# Nanobody design against a gut metagenome DNA topoisomerase III

Target, DNA topoisomerase III (possibly a single domain): MNDEEIAELLEQRHILLDGFATKEGKTFPSVLELADNGAINMQSVIGKCPHCGGDIRVGTRAFNCSNYSNQQAPCNFSIWRNIGGHQLSLAEAKEICEKEITSNELEMYRDDGTIYRKRLGLSPDKLQIVKI

Starting nanobody, numbered sequentially like the target: QVQLVQSGGGLVQAGGSLRLSCAASVRLSDLYEMGWYRQAPGKQRELVADIYQGGSTIYADSGKGRFTISRDNAKNTVYLQMNRLKPEDTAVYYCHAELLGSDGREAWGQGTQVTVSS

A model of the two together, with the target as the first chain:
């Protein structure tokens, strides 16, 4: 964890990091949280699914609803971590879970390098993320 | 590397219809969105219609009510049905897709001319 990451954790009390490793050497992302007592806790849940109410967990490419594997009520809701060339922050993903739309327009990139801006929000049926 | 292969287009009289097709080299479920843009001479490229992975659709005002975007997931193909065509619809039409992934990569089709005569 570098100096910038340490500063973010101290200021925001949480940070999303990639590069944690299993015993088999596979990498995975996680959220570190700084508790009031100074302990650092690791978790993968970032919020509640706006479609089904299940837990949204950080994954390598997306924040995914945990009910994906629920046999009785499966849910495929996902928030891709990169949309339009914009890498979603933890805060932006949490806004989508809590408010169903980002507070600000996000900077996005075409392949020729030109910039455009859109909010991310839910489709009317709450099944997917769309650009607004 | 996603390849988009367009078919359709051509010359049609005003009031006529055309259907554009765009076949992707990957499953449509690997794409965030897919759709069409158009560019008339001397104008900037503009969105015509777009379909998201989950089926939600977006239409530009210029074609709303006349154009319909649809897809066939088994054929990895997206269609644009254009009805009641006007000379103002004359443009090169480009299929576009945004890939799911860490960099939000795009793919573009080769373009097809649509010419609407009065």

Nothing here was measured, and all structures and effects on binding are computed predictions.

Round 1. Tyr32→Asp with Gly101→Asp yields a binder predicted to grip the target far less firmly than the starting design. Tyr32, in CDR1, rests against the target's Ile83 and hydrogen-bonds to its Ile129 backbone, while Gly101, in CDR3, only grazes the target's Arg61 and Asn82. The variant has no reliable pose. A short, charged aspartate seems a poor substitute for a ring beside isoleucine, but either replacement could be responsible. The starting sequence remains the working design.

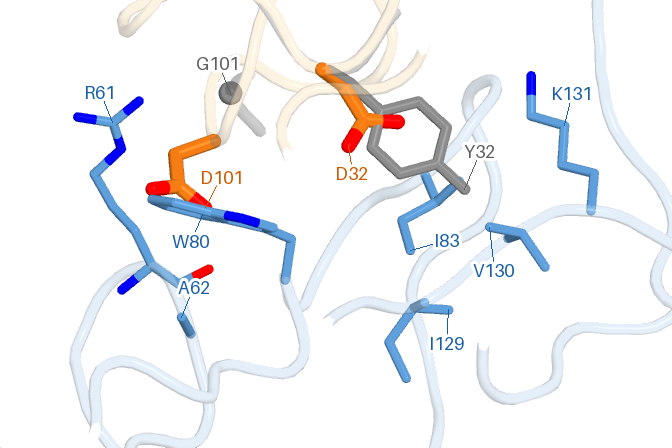
Tyr32→Asp and Gly101→Asp on the earlier pose near the target's Arg61, Ile83 and Ile129, with old side chains gray, new ones orange and target residues blue. Dashes in these pictures mark polar contacts in a single prediction; the text follows the consensus of the predictions, so the two can differ.

Round 2. If Leu100→Met goes ahead, the working design is expected to be the better binder of the two. Leu100, in CDR3, lies against the target's Trp80, and with methionine the docking becomes uncertain. Both side chains are hydrophobic, so the preference probably concerns shape, with compact, branched leucine fitting the indole ring better than a flexible chain. Leu100 stays.

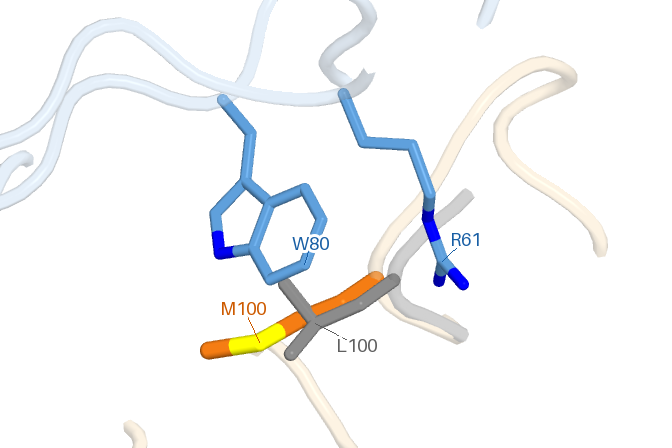
Leu100→Met beside the target's Trp80 and Arg61.

Round 3. Against the target, the Tyr52→His variant is predicted to perform far worse than the working design. Tyr52, in CDR2, covers the target's Gln128 and Val130 and hydrogen-bonds to its Lys131 backbone. No dependable pose emerges for histidine, whose smaller, more polar ring probably cannot both cover that surface and reach the backbone. Tyrosine is retained.

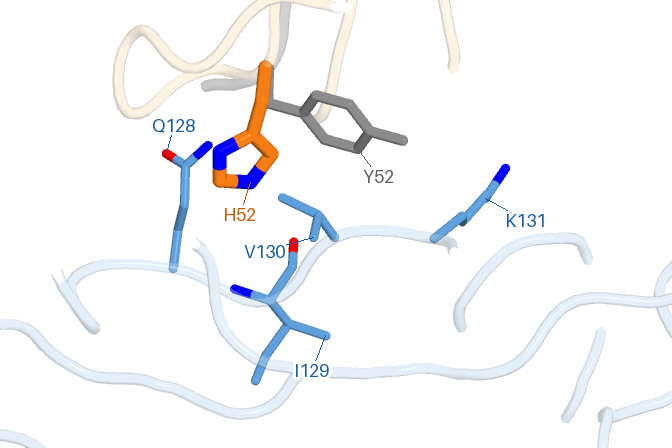
Tyr52→His on the earlier pose, with the target's Gln128, Val130 and Lys131.

Round 4. For the Arg105→Phe variant, the computed verdict is an impaired binder. Arg105, in CDR3, only brushes the target's Asp111, and the variant cannot be placed with confidence. So slight a contact does little to explain the loss, although a positive side chain may suit the acidic neighbor better than a hydrophobic ring does. The replacement is dropped.

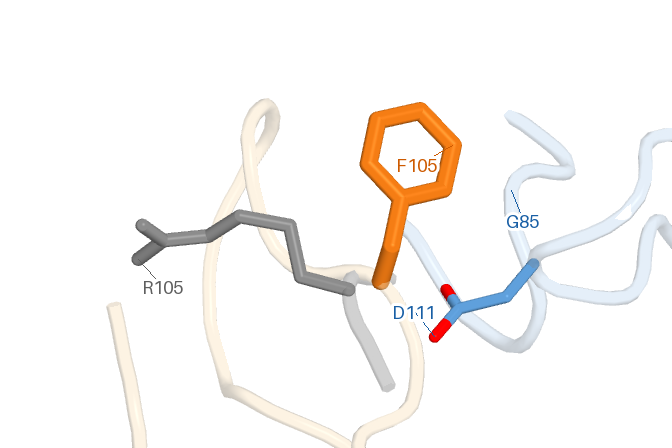
Arg105→Phe near the target's Gly85 and Asp111.

Round 5. Together, Glu33→Tyr and Ser102→Glu render the binder stickier toward the target in the prediction. In CDR1, Glu33's salt bridge to the target's Lys131 gives way to a tyrosine that both hydrogen-bonds to the lysine and lies along it. In CDR3, Ser102's backbone hydrogen bond to the target's Asn82 gives way to packing by Glu102. Elsewhere, the binder's Glu98 gains a hydrogen bond to the target's Tyr116, and its Arg105 settles against the target's Tyr109 and Arg110. The binder's Ser56, Gly104 and Glu106 lose hydrogen bonds to the target's Gln128, Asn82 and Asp111, respectively.

Since Glu98 already pairs with the lysine's charge, a ring may add more than a second acid does, but the credit cannot be divided between the replacements. Both enter the working design.

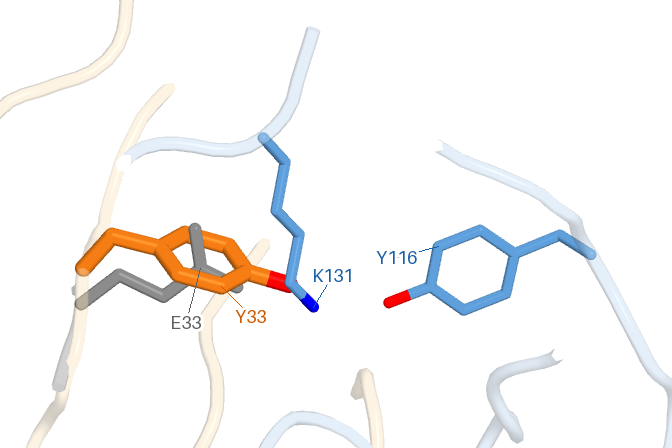
Glu33→Tyr beside the target's Tyr116 and Lys131.

Round 6. Predicted binding strength for the Tyr33→Gln variant is much lower than for the working design. Tyr33 offers the target's Lys131 both a hydrogen bond and a flat surface, and without it no clear pose is found. Glutamine can hydrogen-bond, but has neither tyrosine's ring nor the charge of the original glutamate, which suggests that polarity alone is insufficient here. Tyr33 is kept.

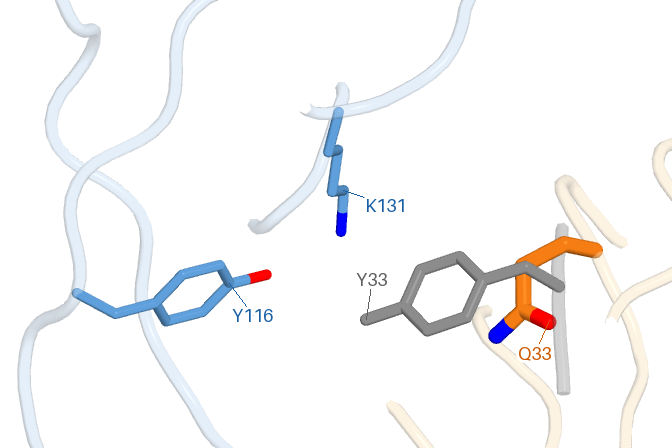
Tyr33→Gln with the target's Tyr116 and Lys131.

Round 7. Gly54→Ser with Glu102→Asp yields a binder expected to hold the target much less firmly than the working design. Gly54, in CDR2, hydrogen-bonds through its backbone to the target's Gln128, and Glu102 leans on the target's Asn82. The variant's placement is unresolved. Serine may restrict the loop while adding little packing, or the shorter aspartate may fit Asn82 poorly, and the two effects cannot be separated. Neither replacement is adopted.

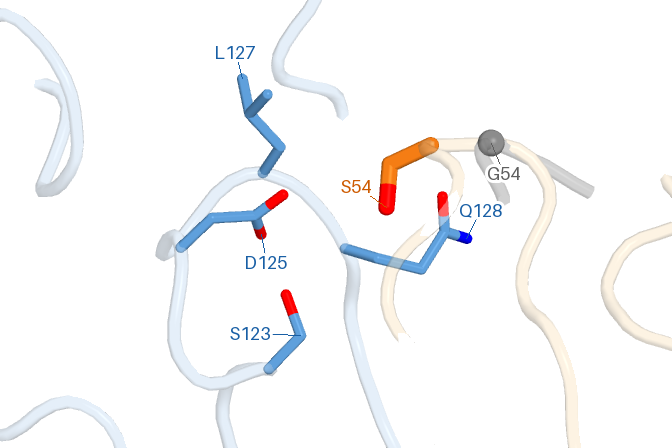
Gly54→Ser near the target's Ser123, Asp125 and Gln128.

Round 8. If Glu98→Thr and Gly101→Glu go ahead, the working design is predicted to be the better binder by a wide margin. Glu98, in CDR3, forms a salt bridge with the target's Lys131 and hydrogen bonds with its Tyr116 and Gly84 backbone, whereas Gly101 scarcely meets its Asn82. The variant lacks a trustworthy pose. Short, neutral threonine is the likelier cause, as it cannot keep the salt bridge, though an acid at 101 may also cost something. Both are discarded.

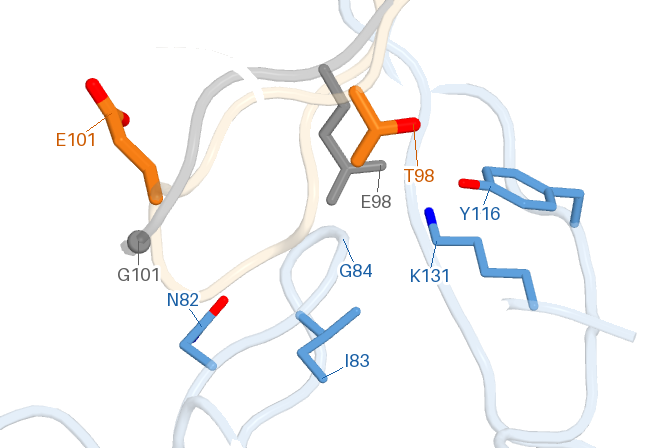
Glu98→Thr and Gly101→Glu on the earlier pose, with the target's Asn82, Gly84, Tyr116 and Lys131.

Round 9. The variant with Tyr32→Phe and Ala107→Lys is computed to perform worse against the target than the working design. Phe32 still touches the target's Ile83 and packs against its Ile129, but has no hydroxyl for the hydrogen bond to that residue's backbone. In CDR3, Lys107 packs and forms a salt bridge with the target's Asp111, which alanine hardly reached. Meanwhile, the binder's Glu98 loses its bond to the target's Tyr116, and Glu102 comes away from the target's Asn82. The new charge pair apparently fails to repay these losses, so the working design stands.

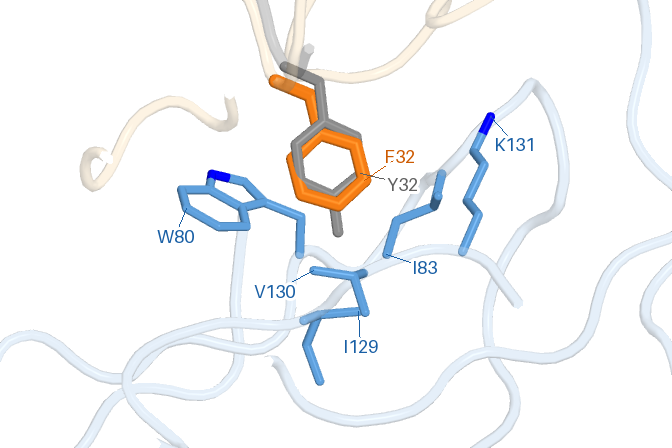
Tyr32→Phe among the target's Trp80, Ile83 and Ile129.

Round 10. The predicted verdict on Tyr52→Trp is a severely impaired binder. Tyrosine's packing on the target's Gln128 and Val130 and its bond to the target's Lys131 backbone give way to an uncertain pose. With both a smaller and a larger ring faring badly, this site seems to need tyrosine's particular outline and hydroxyl. Tyr52 remains.

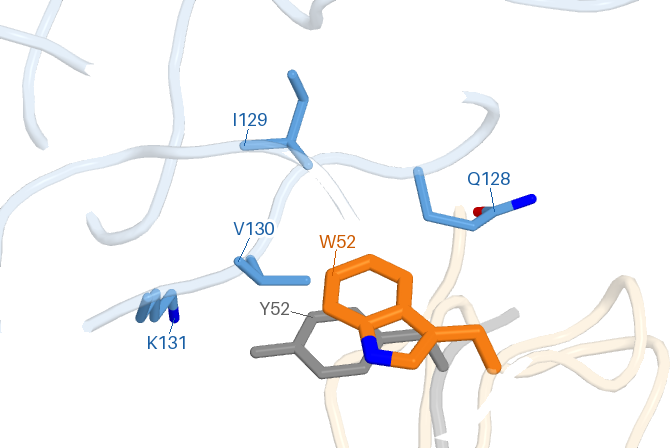
Tyr52→Trp beside the target's Gln128, Val130 and Lys131.

Round 11. As modelled, Gly54→Met makes the binder much stickier toward the target. Methionine keeps glycine's backbone hydrogen bond to the target's Gln128 and adds packing against both that residue and the target's Asn76. The binder's Gly55 and Ser56 gain backbone hydrogen bonds to the same glutamine, and Ser56 recovers the bond lost in round 5. A slender, flexible side chain plausibly fills free space and seats the whole CDR2 turn more closely. Met54 joins the working design.

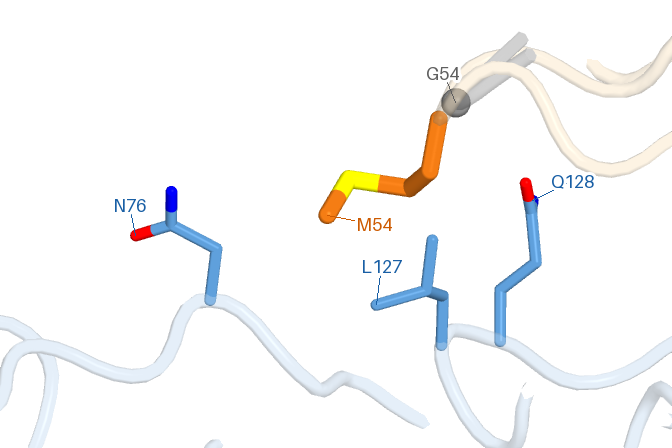
Gly54→Met with the target's Asn76, Leu127 and Gln128.

Round 12. Binding strength for the Met54→Trp variant seems, by prediction, far lower than for the working design. Methionine fits against the target's Asn76 and Gln128, but tryptophan gives no convincing pose. Its broad, rigid ring is probably too bulky for this space and may disturb the neighboring backbone bonds. Methionine stays.

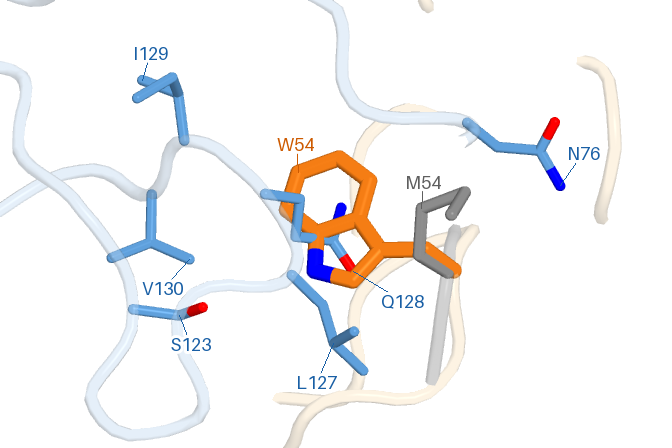
Met54→Trp on the earlier pose, near the target's Asn76, Leu127 and Gln128.

Round 13. Met54→Ile with Glu98→Asp yields a binder whose predicted grip is far weaker than the working design's. How it docks is unclear. Isoleucine branches near the backbone and may not follow methionine's path along the target's Asn76 and Gln128. Aspartate keeps the charge but is one carbon shorter, perhaps too short to link the target's Gly84, Tyr116 and Lys131. Either could explain the result, and neither is carried forward.

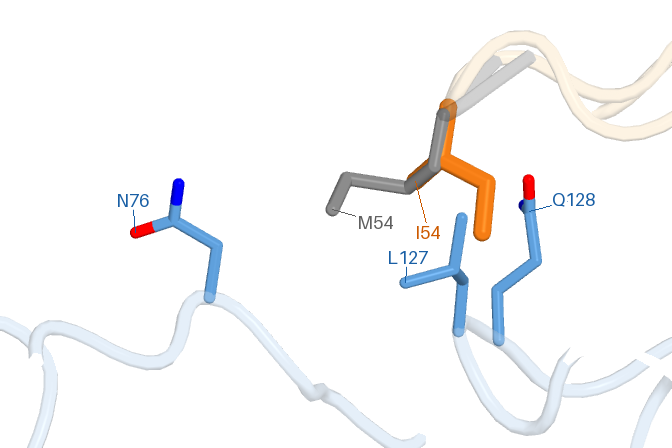
Met54→Ile on the earlier pose, with the target's Asn76 and Gln128.

Round 14. If Tyr32→Glu and Ser56→His go ahead, the working design is expected to remain much the better binder. Tyr32 by now packs against the target's Trp80 as well as Ile83, and still bonds to its Ile129 backbone. Ser56, in CDR2, hydrogen-bonds to the target's Ser123, Asp125 and Gln128. The variant has no settled pose. Glutamate would put charge against hydrophobic side chains, and histidine may crowd serine's polar niche. Both are set aside.

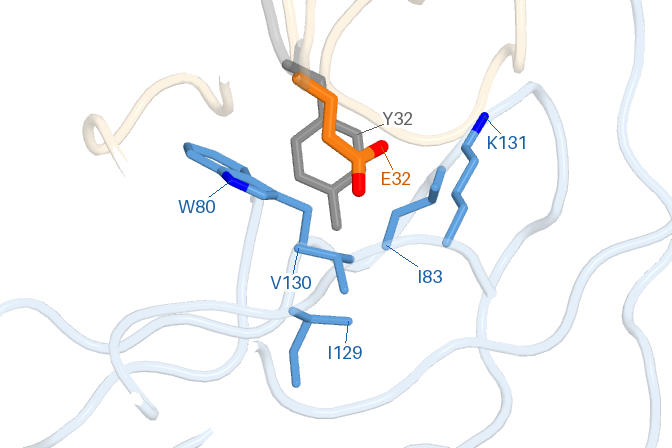
Tyr32→Glu on the earlier pose, beside the target's Trp80, Ile83 and Ile129.

Round 15. Against the target, the variant with Ser56→Arg and Ala107→Arg is predicted to do far worse than the working design. Ser56 sits close to the target's Asp125, and Ala107 just skims its Asp111, so each arginine has a potential acidic partner. Even so, no credible pose appears. Arginine may be too long for serine's close hydrogen bonds, although position 107 could share the blame. The working design is unchanged.

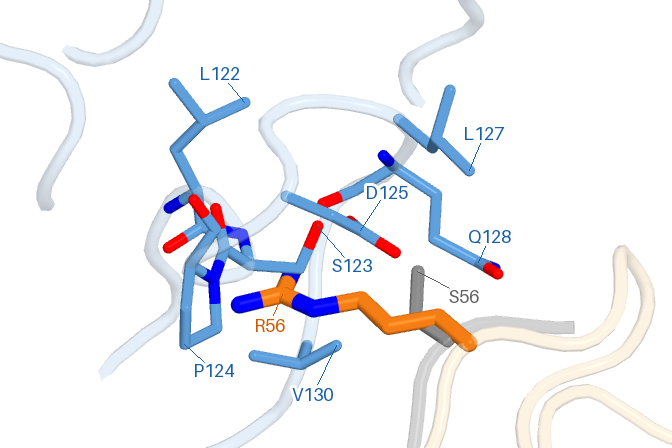
Ser56→Arg on the earlier pose, near the target's Ser123, Asp125 and Gln128.

Round 16. For Glu98→Tyr, the computed verdict is a greatly impaired binder. Glutamate ties together the target's Gly84, Tyr116 and Lys131, and the tyrosine variant cannot be reliably positioned. This lone replacement supports the importance of Glu98 suggested by rounds 8 and 13. The lysine accepts a ring at binder position 33, but apparently needs an acid of the right length at 98. Glu98 is retained.

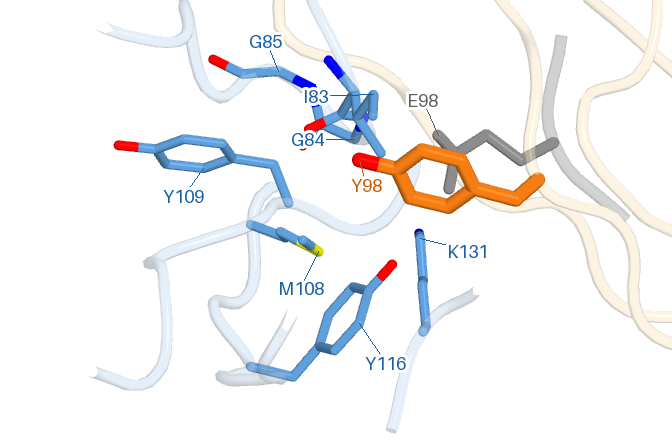
Glu98→Tyr on the earlier pose, with the target's Gly84, Tyr116 and Lys131.

Round 17. In the prediction, Tyr32→Phe and Ser56→Ile leave the binder far less sticky toward the target. Each removes a hydroxyl, one from a residue bonded to the target's Ile129 backbone and the other from a residue bonded to its Ser123, Asp125 and Gln128. The resulting pose is doubtful. Phe32 was part of a smaller loss in round 9, which hints that isoleucine adds harm, though the designs differ in other ways too. Neither is kept.

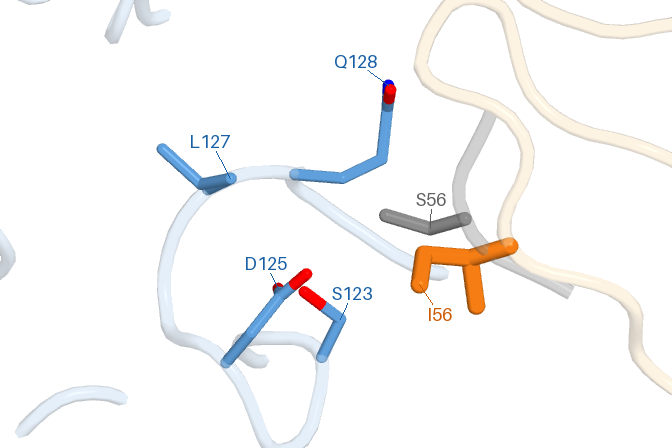
Ser56→Ile among the target's Ser123, Asp125 and Gln128.

Round 18. Expected binding strength for the variant with Tyr52→Lys and Gly55→Ala is far below the working design's. No well-defined pose results. Lysine removes the ring from the target's Gln128 and Val130 and brings positive charge near its Lys131. Alanine may strain the CDR2 turn where Gly55's backbone bonds to the target's Gln128. Earlier rounds make the loss of Tyr52 a sufficient explanation, leaving alanine's effect unknown. Both are rejected.

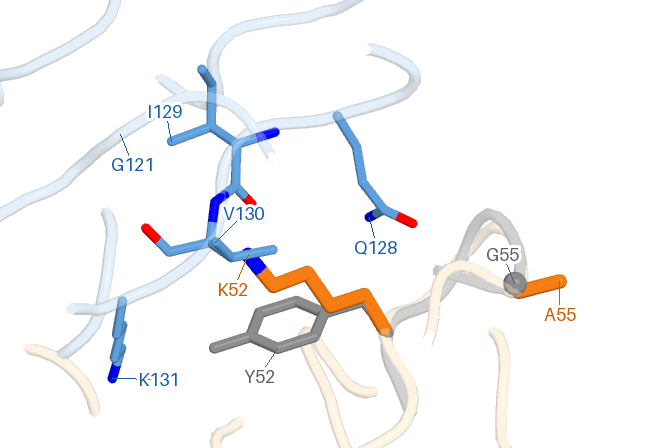
Tyr52→Lys and Gly55→Ala on the earlier pose, with the target's Gln128, Val130 and Lys131.

The best design overall comes from round 11 and carries Glu33→Tyr, Gly54→Met and Ser102→Glu. It is predicted to bind far better than the starting nanobody, with a confidently modelled interface.

Final sequence: QVQLVQSGGGLVQAGGSLRLSCAASVRLSDLYYMGWYRQAPGKQRELVADIYQMGSTIYADSGKGRFTISRDNAKNTVYLQMNRLKPEDTAVYYCHAELLGEDGREAWGQGTQVTVSS

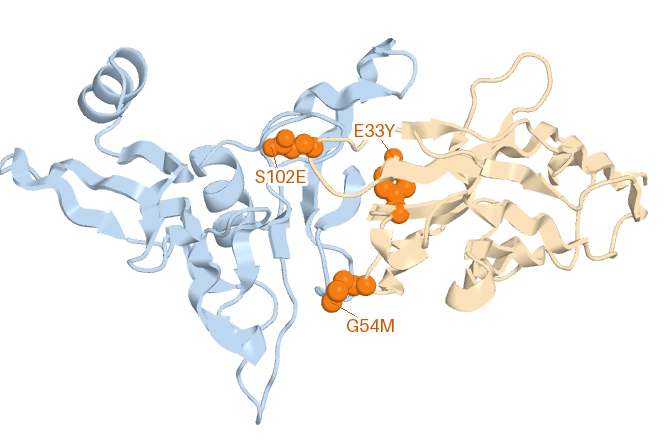
The final complex, with the target pale blue, the binder pale orange and side chains that differ from the start as orange spheres.

The predictions favor a binder that closely follows the target from Gln128 to Lys131. Tyrosines at binder positions 32, 33 and 52 each supply packing and a hydrogen bond, and a full-length glutamate at 98 pairs with the target's lysine. Around the target's Gln128, they favor flexible methionine at 54, followed by small Gly55 and Ser56. In CDR3, they favor leucine at 100 against the target's Trp80 and arginine at 105 by its Tyr109 to Asp111. The binder's Glu102 packs on the target's Asn82 and its Glu106 forms a salt bridge with the target's Arg110, though neither is tested alone.

The predictions argue against exchanging the tyrosines, even for other rings, against shortening or neutralizing Glu98, and against a bulky ring at 54. On the weaker evidence of paired replacements, they also discourage larger residues at 56, acids at 101 and positive charges at 107.